# Tuning a nanobody against a MaoC family dehydratase domain

The starting design was a 119-residue nanobody aimed at a MaoC family dehydratase N-terminal domain-containing protein from a Bdellovibrionales bacterium.

Target sequence: METPPNMIDSDGITISQAEVDRFVAATRSEHLRGIPPTFLTIYRKSEFDLLNELQVNWRYLLHAEQEYEYLGPLTLNKEPVAVSKVVDQKERRRREEVMRFIKTETDFFIDDKLVAKGRSTFVVREPVEAA

Starting nanobody: QVQLQESGGGLVQSGGSLRLSCAASRNDADMVSGGWYRQAPGNQRELVASISQYSVTNYVDSVKGRFTISRDIAENTVYLQMNSLNPEDTAVYYCKGLIIWEDRLRDYWGKGTQVTVSS

Here is the predicted structure of the unmutated complex.
């Protein structure tokens, strides 16, 4: 294998009927037609890499909110590529804890074209330890 | 059209330093990741260094400890600081960027900048 290009790491998961069926079974969503609107939740590597770069303490991390905006169809037998970025950060310091609010936006591309945006809100509630 | 423009090349004595810069030609393009490649006469183009959107870097062994890749996200610019240059570093250096523009994610190449290291 030649030296890899400077690209975004992907989850390596193709949108296959098998993956869709597995997701449908695991989420008890057999009543939905086609690819479930929440199927993109399996593509989280770019977002996790972003959170690691921000040095969040995973022990205190809560995933508070998730939304998806669809701009085009998800296509079977294609692999979405996800690009995540921070769009807002706030910190509130309390006597016994520090709260970090992190909002991210993830762009999903199929065949190089933007098909969806995911928006996540994370809350990190980390205790303040006495020095 | 999005174009990448390299700068900072030139002639330098062995042991010297150069800093290469690579910028996208449009301010509505978002450079997600970047890299530097080089091609000496008679050779294939080879990766020198890359930097991901999360600032994870990778280097070919021959430049480790001498070259440093970095980027300025706000300026859509990727840099290569080249220290302790030797004549074997002589090559045309090319920037490659993974860029979001007009809702598409594509690779773009610069036109190259010559680096010549004299003994």
């Amino acid at each position: 294998m030649e030296t890899p290009p400077n690209m975004i790491d992907s989850d390596g998961i193709t949108i296959s009927q098998a993956e869709v069926d597995r997701f449908v079974a695991a989420t008890r969503s057999e009543h939905l037609r086609g690819i479930p609107p929440t199927f993109l939740t399996i593509y989280r590597k770019s977002e996790f890499d972003l959170l690691n770069e921000l040095q969040v303490n995973w022990r205190y991390l809560l995933h508070a909110e998730q939304e998806y905006e669809y701009l085009g169809p998800l296509t079977l037998n294609k692999e979405p590529v996800a690009v995540s970025k921070v769009v807002d950060q706030k910190e509130r310091r309390r006597r016994e804890e520090v709260m970090r609010f992190i909002k991210t936006e993830t762009d999903f591309f199929i065949d190089d074209k933007l098909v969806a945006k995911g928006r996540s809100t994370f809350v990190v509630r980390e205790p303040v330890e006495a020095a | 059209q999005v174009q990448l423009q390299e700068s900072g090349g030139g002639l330098v004595q062995s042991g010297g330093s150069l800093r290469l810069s690579c910028a996208a030609s449009r301010n509505d393009a978002d450079m997600v990741s970047g890299g530097w490649y080089r091609q000496a006469p008679g050779n294939q183009r080879e990766l020198v260094a890359s930097i991901s959107q999360y600032s994870v870097t990778n280097y070919v062994d021959s430049v480790k400890g001498r070259f440093t890749i970095s980027r300025d996200i706000a300026e859509n610019t990727v840099y290569l600081q080249m220290n302790s240059l030797n004549p074997e570093d002589t090559a045309v250096y090319y920037c490659k960027g993974l860029i979001i523009w007009e809702d598409r994610l594509r690779d773009y190449w610069g036109k190259g900048t010559q680096v010549t290291v004299s003994s």

Numbering runs sequentially along each chain, with no antibody scheme. The nanobody's CDR2 met a target helix, with Y54 against S46, D49, L50 and E53. V32 in CDR1 and I100 in CDR3 rested on the target's strand residue V83. CDR3 also touched the target's I8 and F109 and made backbone hydrogen bonds to its D112 and L114.

All structures and outcomes here are computed predictions, untested by experiment. Each trial mutated the parent sequence, meaning the best nanobody up to that point.

## Trial 1: L105V

The L105V variant was predicted to bind far less tightly than the parent sequence. In CDR3, L105 had packed against the target's F109 and made the backbone bond to D112. With valine, no reliable pose emerged, perhaps because the shorter, beta-branched side chain could not fill the same space.

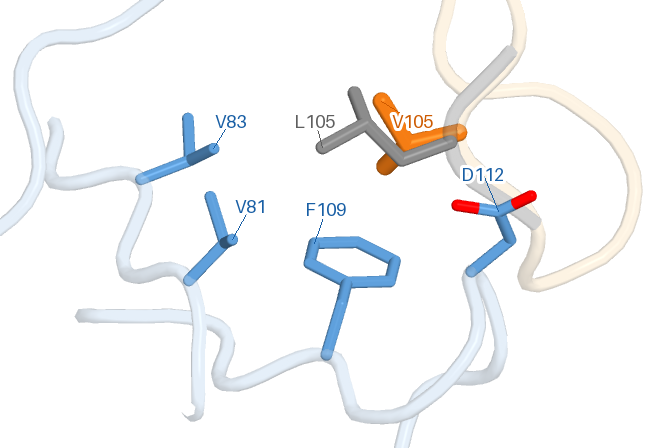
L105V laid onto the parent's pose near V81, V83, F109 and D112, with the old side chain gray, the new one orange and target residues blue. Here and below, any dashes link polar atoms that lie close in one sampled model; the discussion ignores those that don't recur across predictions.

## Trial 2: S33A+V56G

S33A+V56G seemed to help predicted binding, and both mutations were carried forward. In CDR1, serine had only grazed the target's M7, whereas alanine packed against it, plausibly a better match for a greasy methionine. Position 56 made no lasting contact either way, and Y54 lost its packing on the target's E53. Neither mutation can take sole credit.

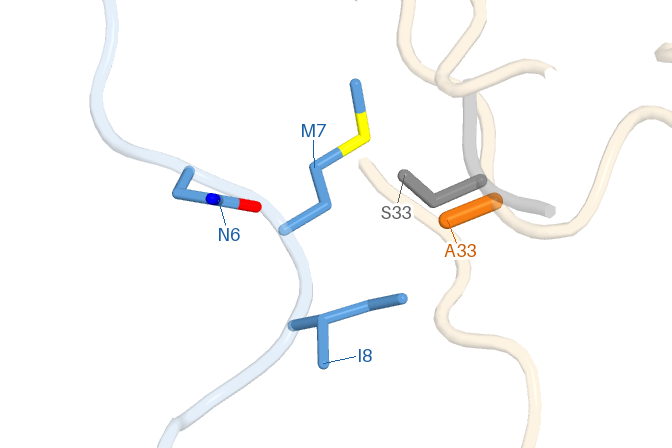
S33A beside target residues N6, M7 and I8.

## Trial 3: I51L

For I51L, the computed consequence for complex formation was essentially nil. Both isomers barely brushed the target's M7 from this CDR2 position, and I51 stayed.

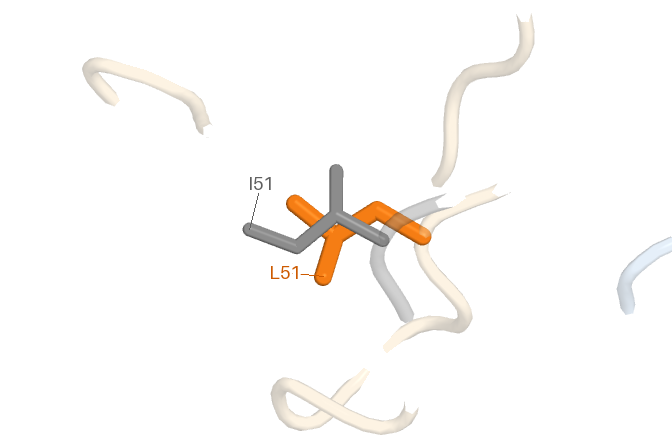
I51L, with no target residue close enough to draw.

## Trial 4: L98R

Following L98R, the target was expected to be bound about as well as before. Arginine replaced this CDR3 leucine against the target's I8, probably using its hydrocarbon stem, and framework residue L47 gained contact with the target's P5. Leucine was retained.

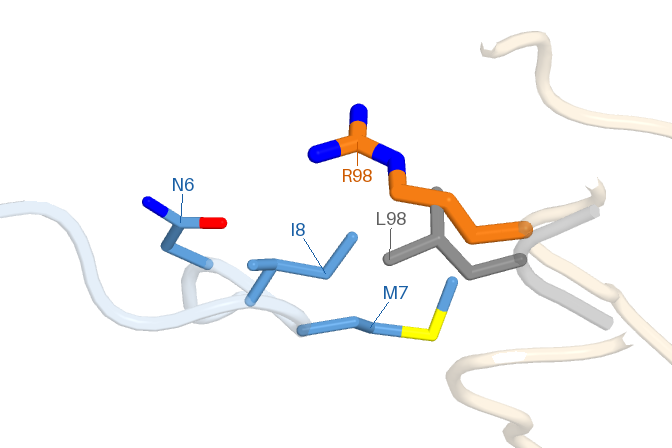
L98R beside target residues N6, M7 and I8.

## Trial 5: S52K

The S52K variant was predicted to bind more tightly and joined the parent sequence. This CDR2 serine had scarcely reached the target's M7. Lysine packed against it and formed a salt bridge with the neighboring D9. Its long stem and charged tip apparently suited this loop well enough to outweigh Y54's lost packing on the target's S46 and D49.

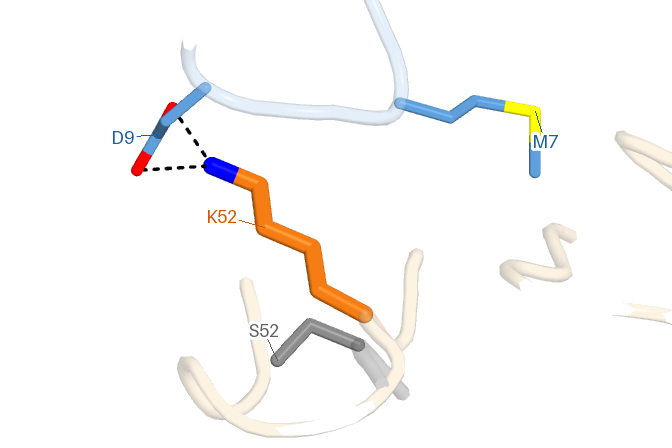
S52K with target residues M7 and D9.

## Trial 6: G35A+Y54L+L98W+L105M

G35A+Y54L+L98W+L105M seemed to hurt predicted binding and was dropped. On the target, W98 added M7 to leucine's I8 contact, M105 traded V81 for I8 and V83, and the nanobody's L54 gave up K85 for more of the helix. New polar contacts formed too, but position 35 and K96 both lost touch with the target's M7. The added contacts brought no benefit, and no single culprit stood out.

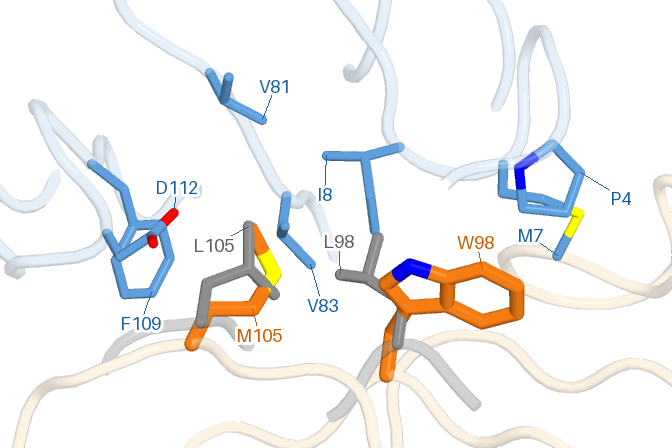
L105M and L98W among target residues P4, M7, I8, V81, V83, F109 and D112.

## Trial 7: V32I+G34L+Y54G+D103N

For V32I+G34L+Y54G+D103N, the computed consequence was a loss, so the parent stood. I32 added the target's I8 to its V83 contact, while positions 34 and 103 kept their contacts. G54 made a backbone hydrogen bond to the target's E53 but lacked tyrosine's packing on L50 and K85. Removing that ring is a plausible cause, though it was not tested alone.

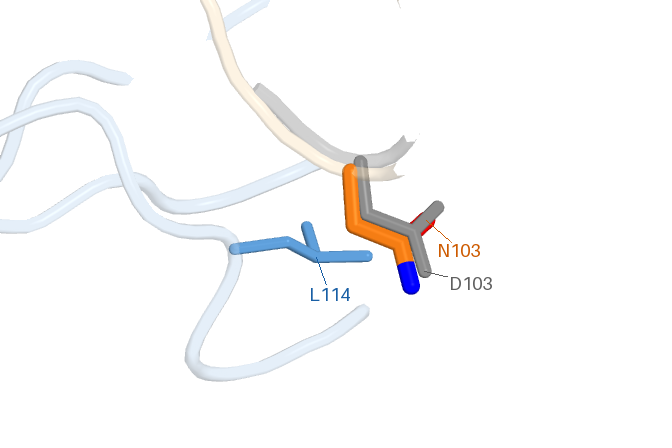
D103N next to target residue L114.

## Trial 8: M31I+Y54F+D103G+R104F

Following M31I+Y54F+D103G+R104F, the target was expected to be bound better, and all four mutations were kept. Tyrosine at 54 had touched the target's L50 and K85, whereas phenylalanine lay against D49, L50, E53 and S84. Next door, Q53 gained a backbone bond to the target's M7, a hydrogen bond to S46 and packing on V83.

F104 still packed on the target's K113, but without arginine's potentially repulsive charge. G103 kept the backbone bond to the target's L114 while losing the packing, and position 31 remained out of steady contact. The gain belongs to the set.

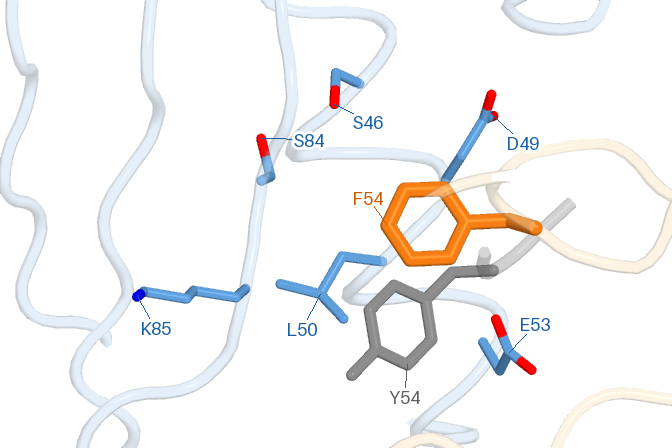
Y54F among target residues S46, D49, L50, E53, S84 and K85.

## Trial 9: F104W

The F104W variant was predicted to bind about as well as the parent sequence. The larger ring kept the target's K113 and also reached D112, suggesting spare room but little reward for filling it. F104 remained.

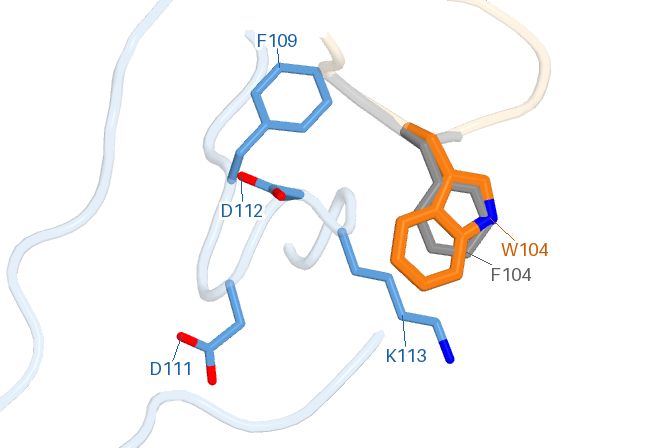
F104W near target residues F109, D111, D112 and K113.

## Trial 10: G35Y+Q53F+F54S+K96W

G35Y+Q53F+F54S+K96W seemed to hurt predicted binding badly and was discarded. The model could not place the nanobody with confidence. The mutations removed Q53's polar side chain and F54's ring, and put large aromatics at two positions bordering the target's M7. Lost contacts or crowding could each be responsible.

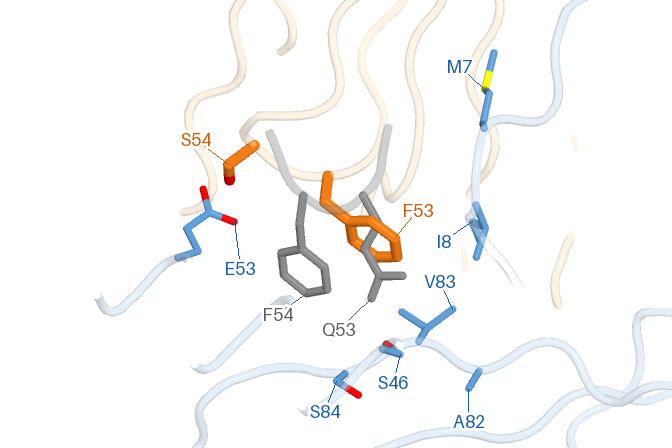
Q53F and F54S laid onto the parent's pose near target residues M7, I8, S46, E53, A82, V83 and S84.

## Trial 11: L98I

For L98I, the computed effect on complex formation was negligible, and leucine stayed. Both side chains packed on the target's M7 and I8. Extra contacts from the nanobody's Y37 and L105 to that same pair made no evident difference.

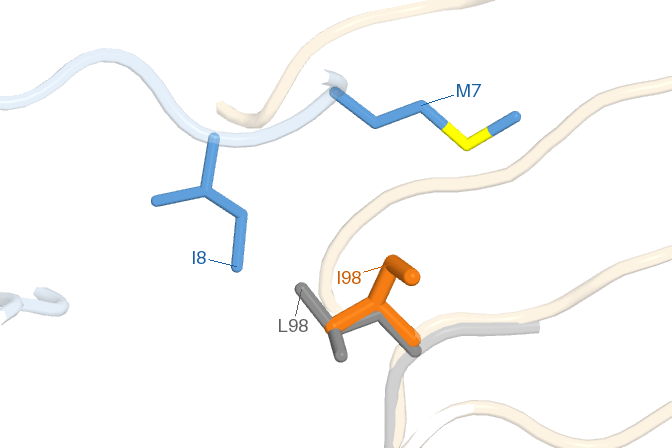
L98I against target residues M7 and I8.

## Trial 12: G103K

Following G103K, the target was expected to be bound far worse, so glycine remained. Lysine kept the backbone bond to the target's L114 and added packing there, so the contacts do not explain the drop. A positive charge near the target's K113 is one possible reason.

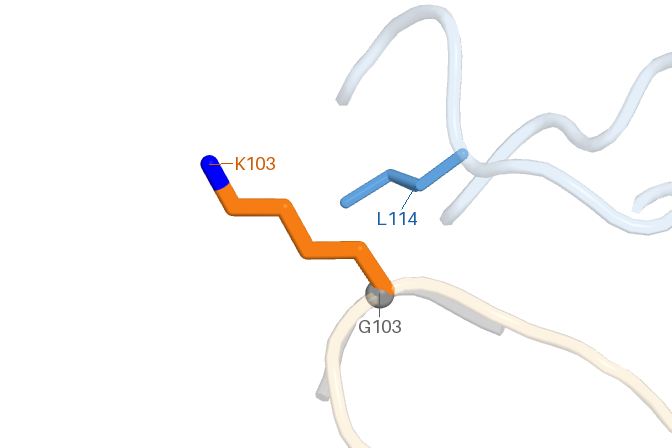
G103K next to target residue L114.

## Trial 13: A33S+F54Y+L98R+F104R

The A33S+F54Y+L98R+F104R variant was predicted to bind less tightly and was set aside. R98 gained a hydrogen bond to the target's N6 and a salt bridge to D112, and Y54 traded packing on D49 for a hydrogen bond to the S84 backbone. However, R104 put like charge beside the target's K113. Although S33 still packed on the target's M7, Q53, K96 and position 98 lost their contacts with it. Those costs may have outweighed the new bonds.

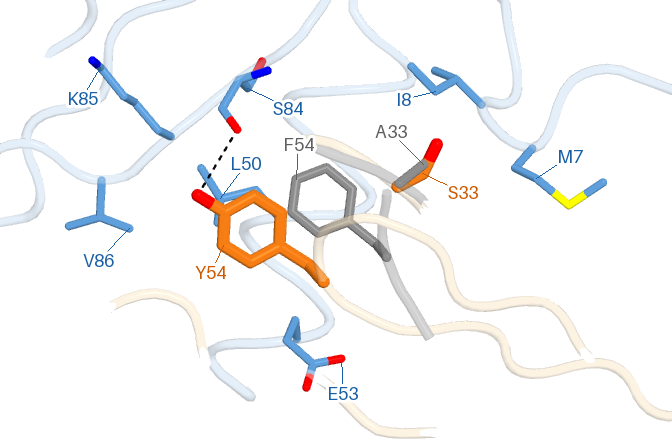
F54Y and A33S with target residues M7, I8, L50, E53, S84, K85 and V86.

## Trial 14: A33V

A33V seemed to hurt predicted binding severely and was not kept. Valine still touched the target's M7, but K52 lost its packing on M7 and D9, and Q53 lost its backbone bond to M7. The extra bulk probably pushed the target's loop away from CDR2.

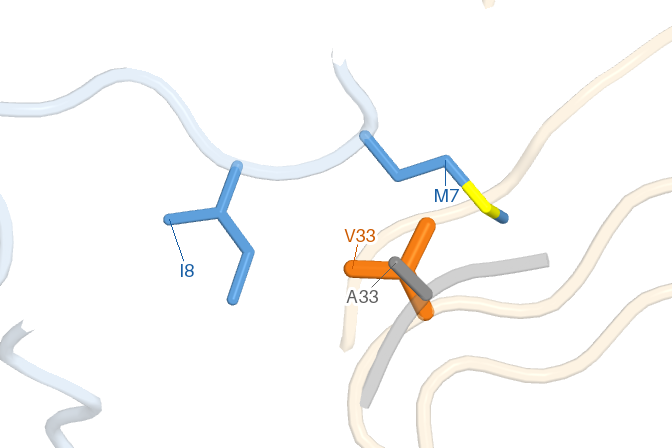
A33V against target residues M7 and I8.

## Trial 15: G34S+I100L+L105M+R106T

For G34S+I100L+L105M+R106T, the computed consequence was a large loss, and the parent stood. No dependable pose was found. G34 and R106 had hardly touched the target, whereas I100 and L105 had covered its V81, V83 and F109. Reshaping both hydrophobic side chains at once may have spoiled that fit.

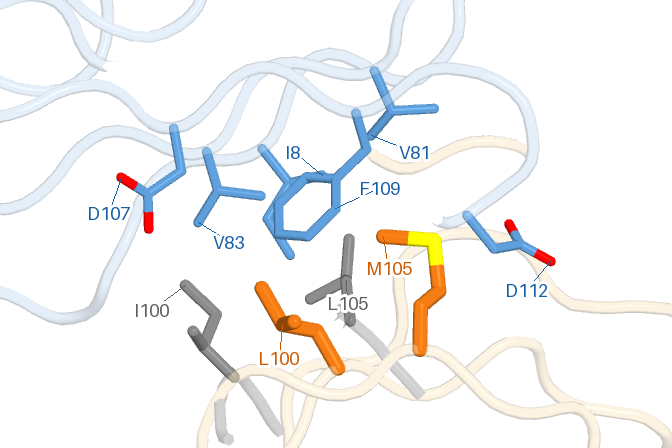
L105M and I100L among target residues I8, V81, V83, D107, F109 and D112.

## Trial 16: A33F+F104P

Following A33F+F104P, the target was expected to be bound far worse, and neither mutation was kept. No trustworthy pose emerged. Phenylalanine probably crowded the target's M7, as valine had seemed to. Proline also removed the ring that lay on the target's K113 and may have distorted the CDR3 backbone.

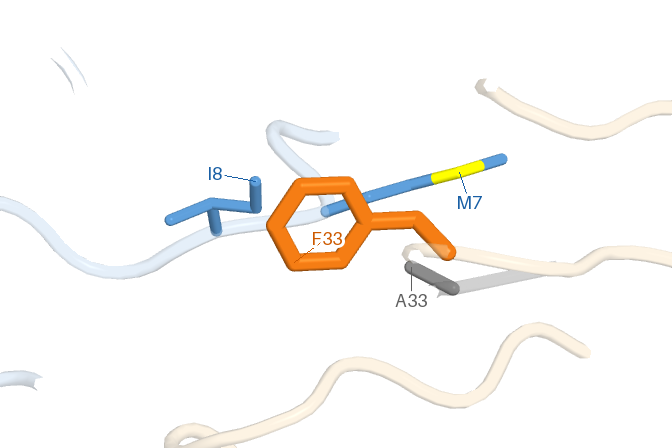
A33F laid onto the parent's pose beside target residues M7 and I8.

## The final design

The best design came from trial 8 and carried M31I+S33A+S52K+Y54F+V56G+D103G+R104F. It was predicted to bind far better than the start, with moderate confidence in the modelled interface.

Final nanobody: QVQLQESGGGLVQSGGSLRLSCAASRNDADIVAGGWYRQAPGNQRELVASIKQFSGTNYVDSVKGRFTISRDIAENTVYLQMNSLNPEDTAVYYCKGLIIWEGFLRDYWGKGTQVTVSS

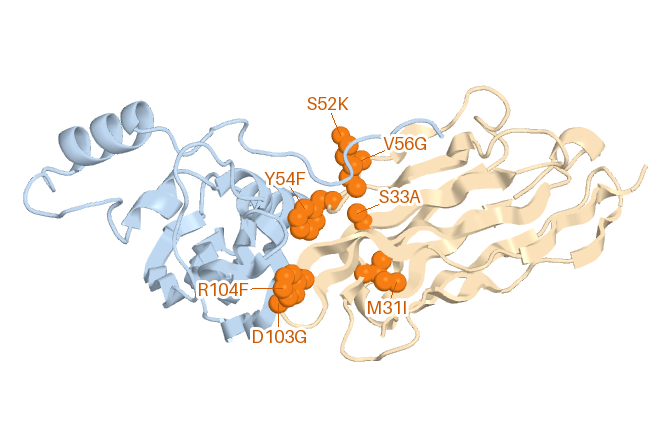
The final complex, with the target pale blue, the nanobody pale orange and side chains that differ from the start as orange spheres.

## What this target wants

The predictions favor a close fit around the target's M7, I8 and D9. On the nanobody, that means a small residue at 33 and lysine at 52 to reach the aspartate. Position 98 is forgiving, with leucine, isoleucine and arginine faring alike.

They also favor hydrophobic cover for the target's V81, V83 and F109, supplied by V32, I100 and L105. The best design met the helix with polar Q53 and aromatic F54, and laid an uncharged ring at 104 against the target's K113, although these preferences rest largely on combined mutations. The backbones of 103 and 105 bonded to the target's L114 and D112.

The clearest things to avoid, by these predictions, are bulk at 33, valine at 105 and lysine at 103. Positive charge at 104 and loss of the ring at 54 also look unfavorable, though neither was tested alone.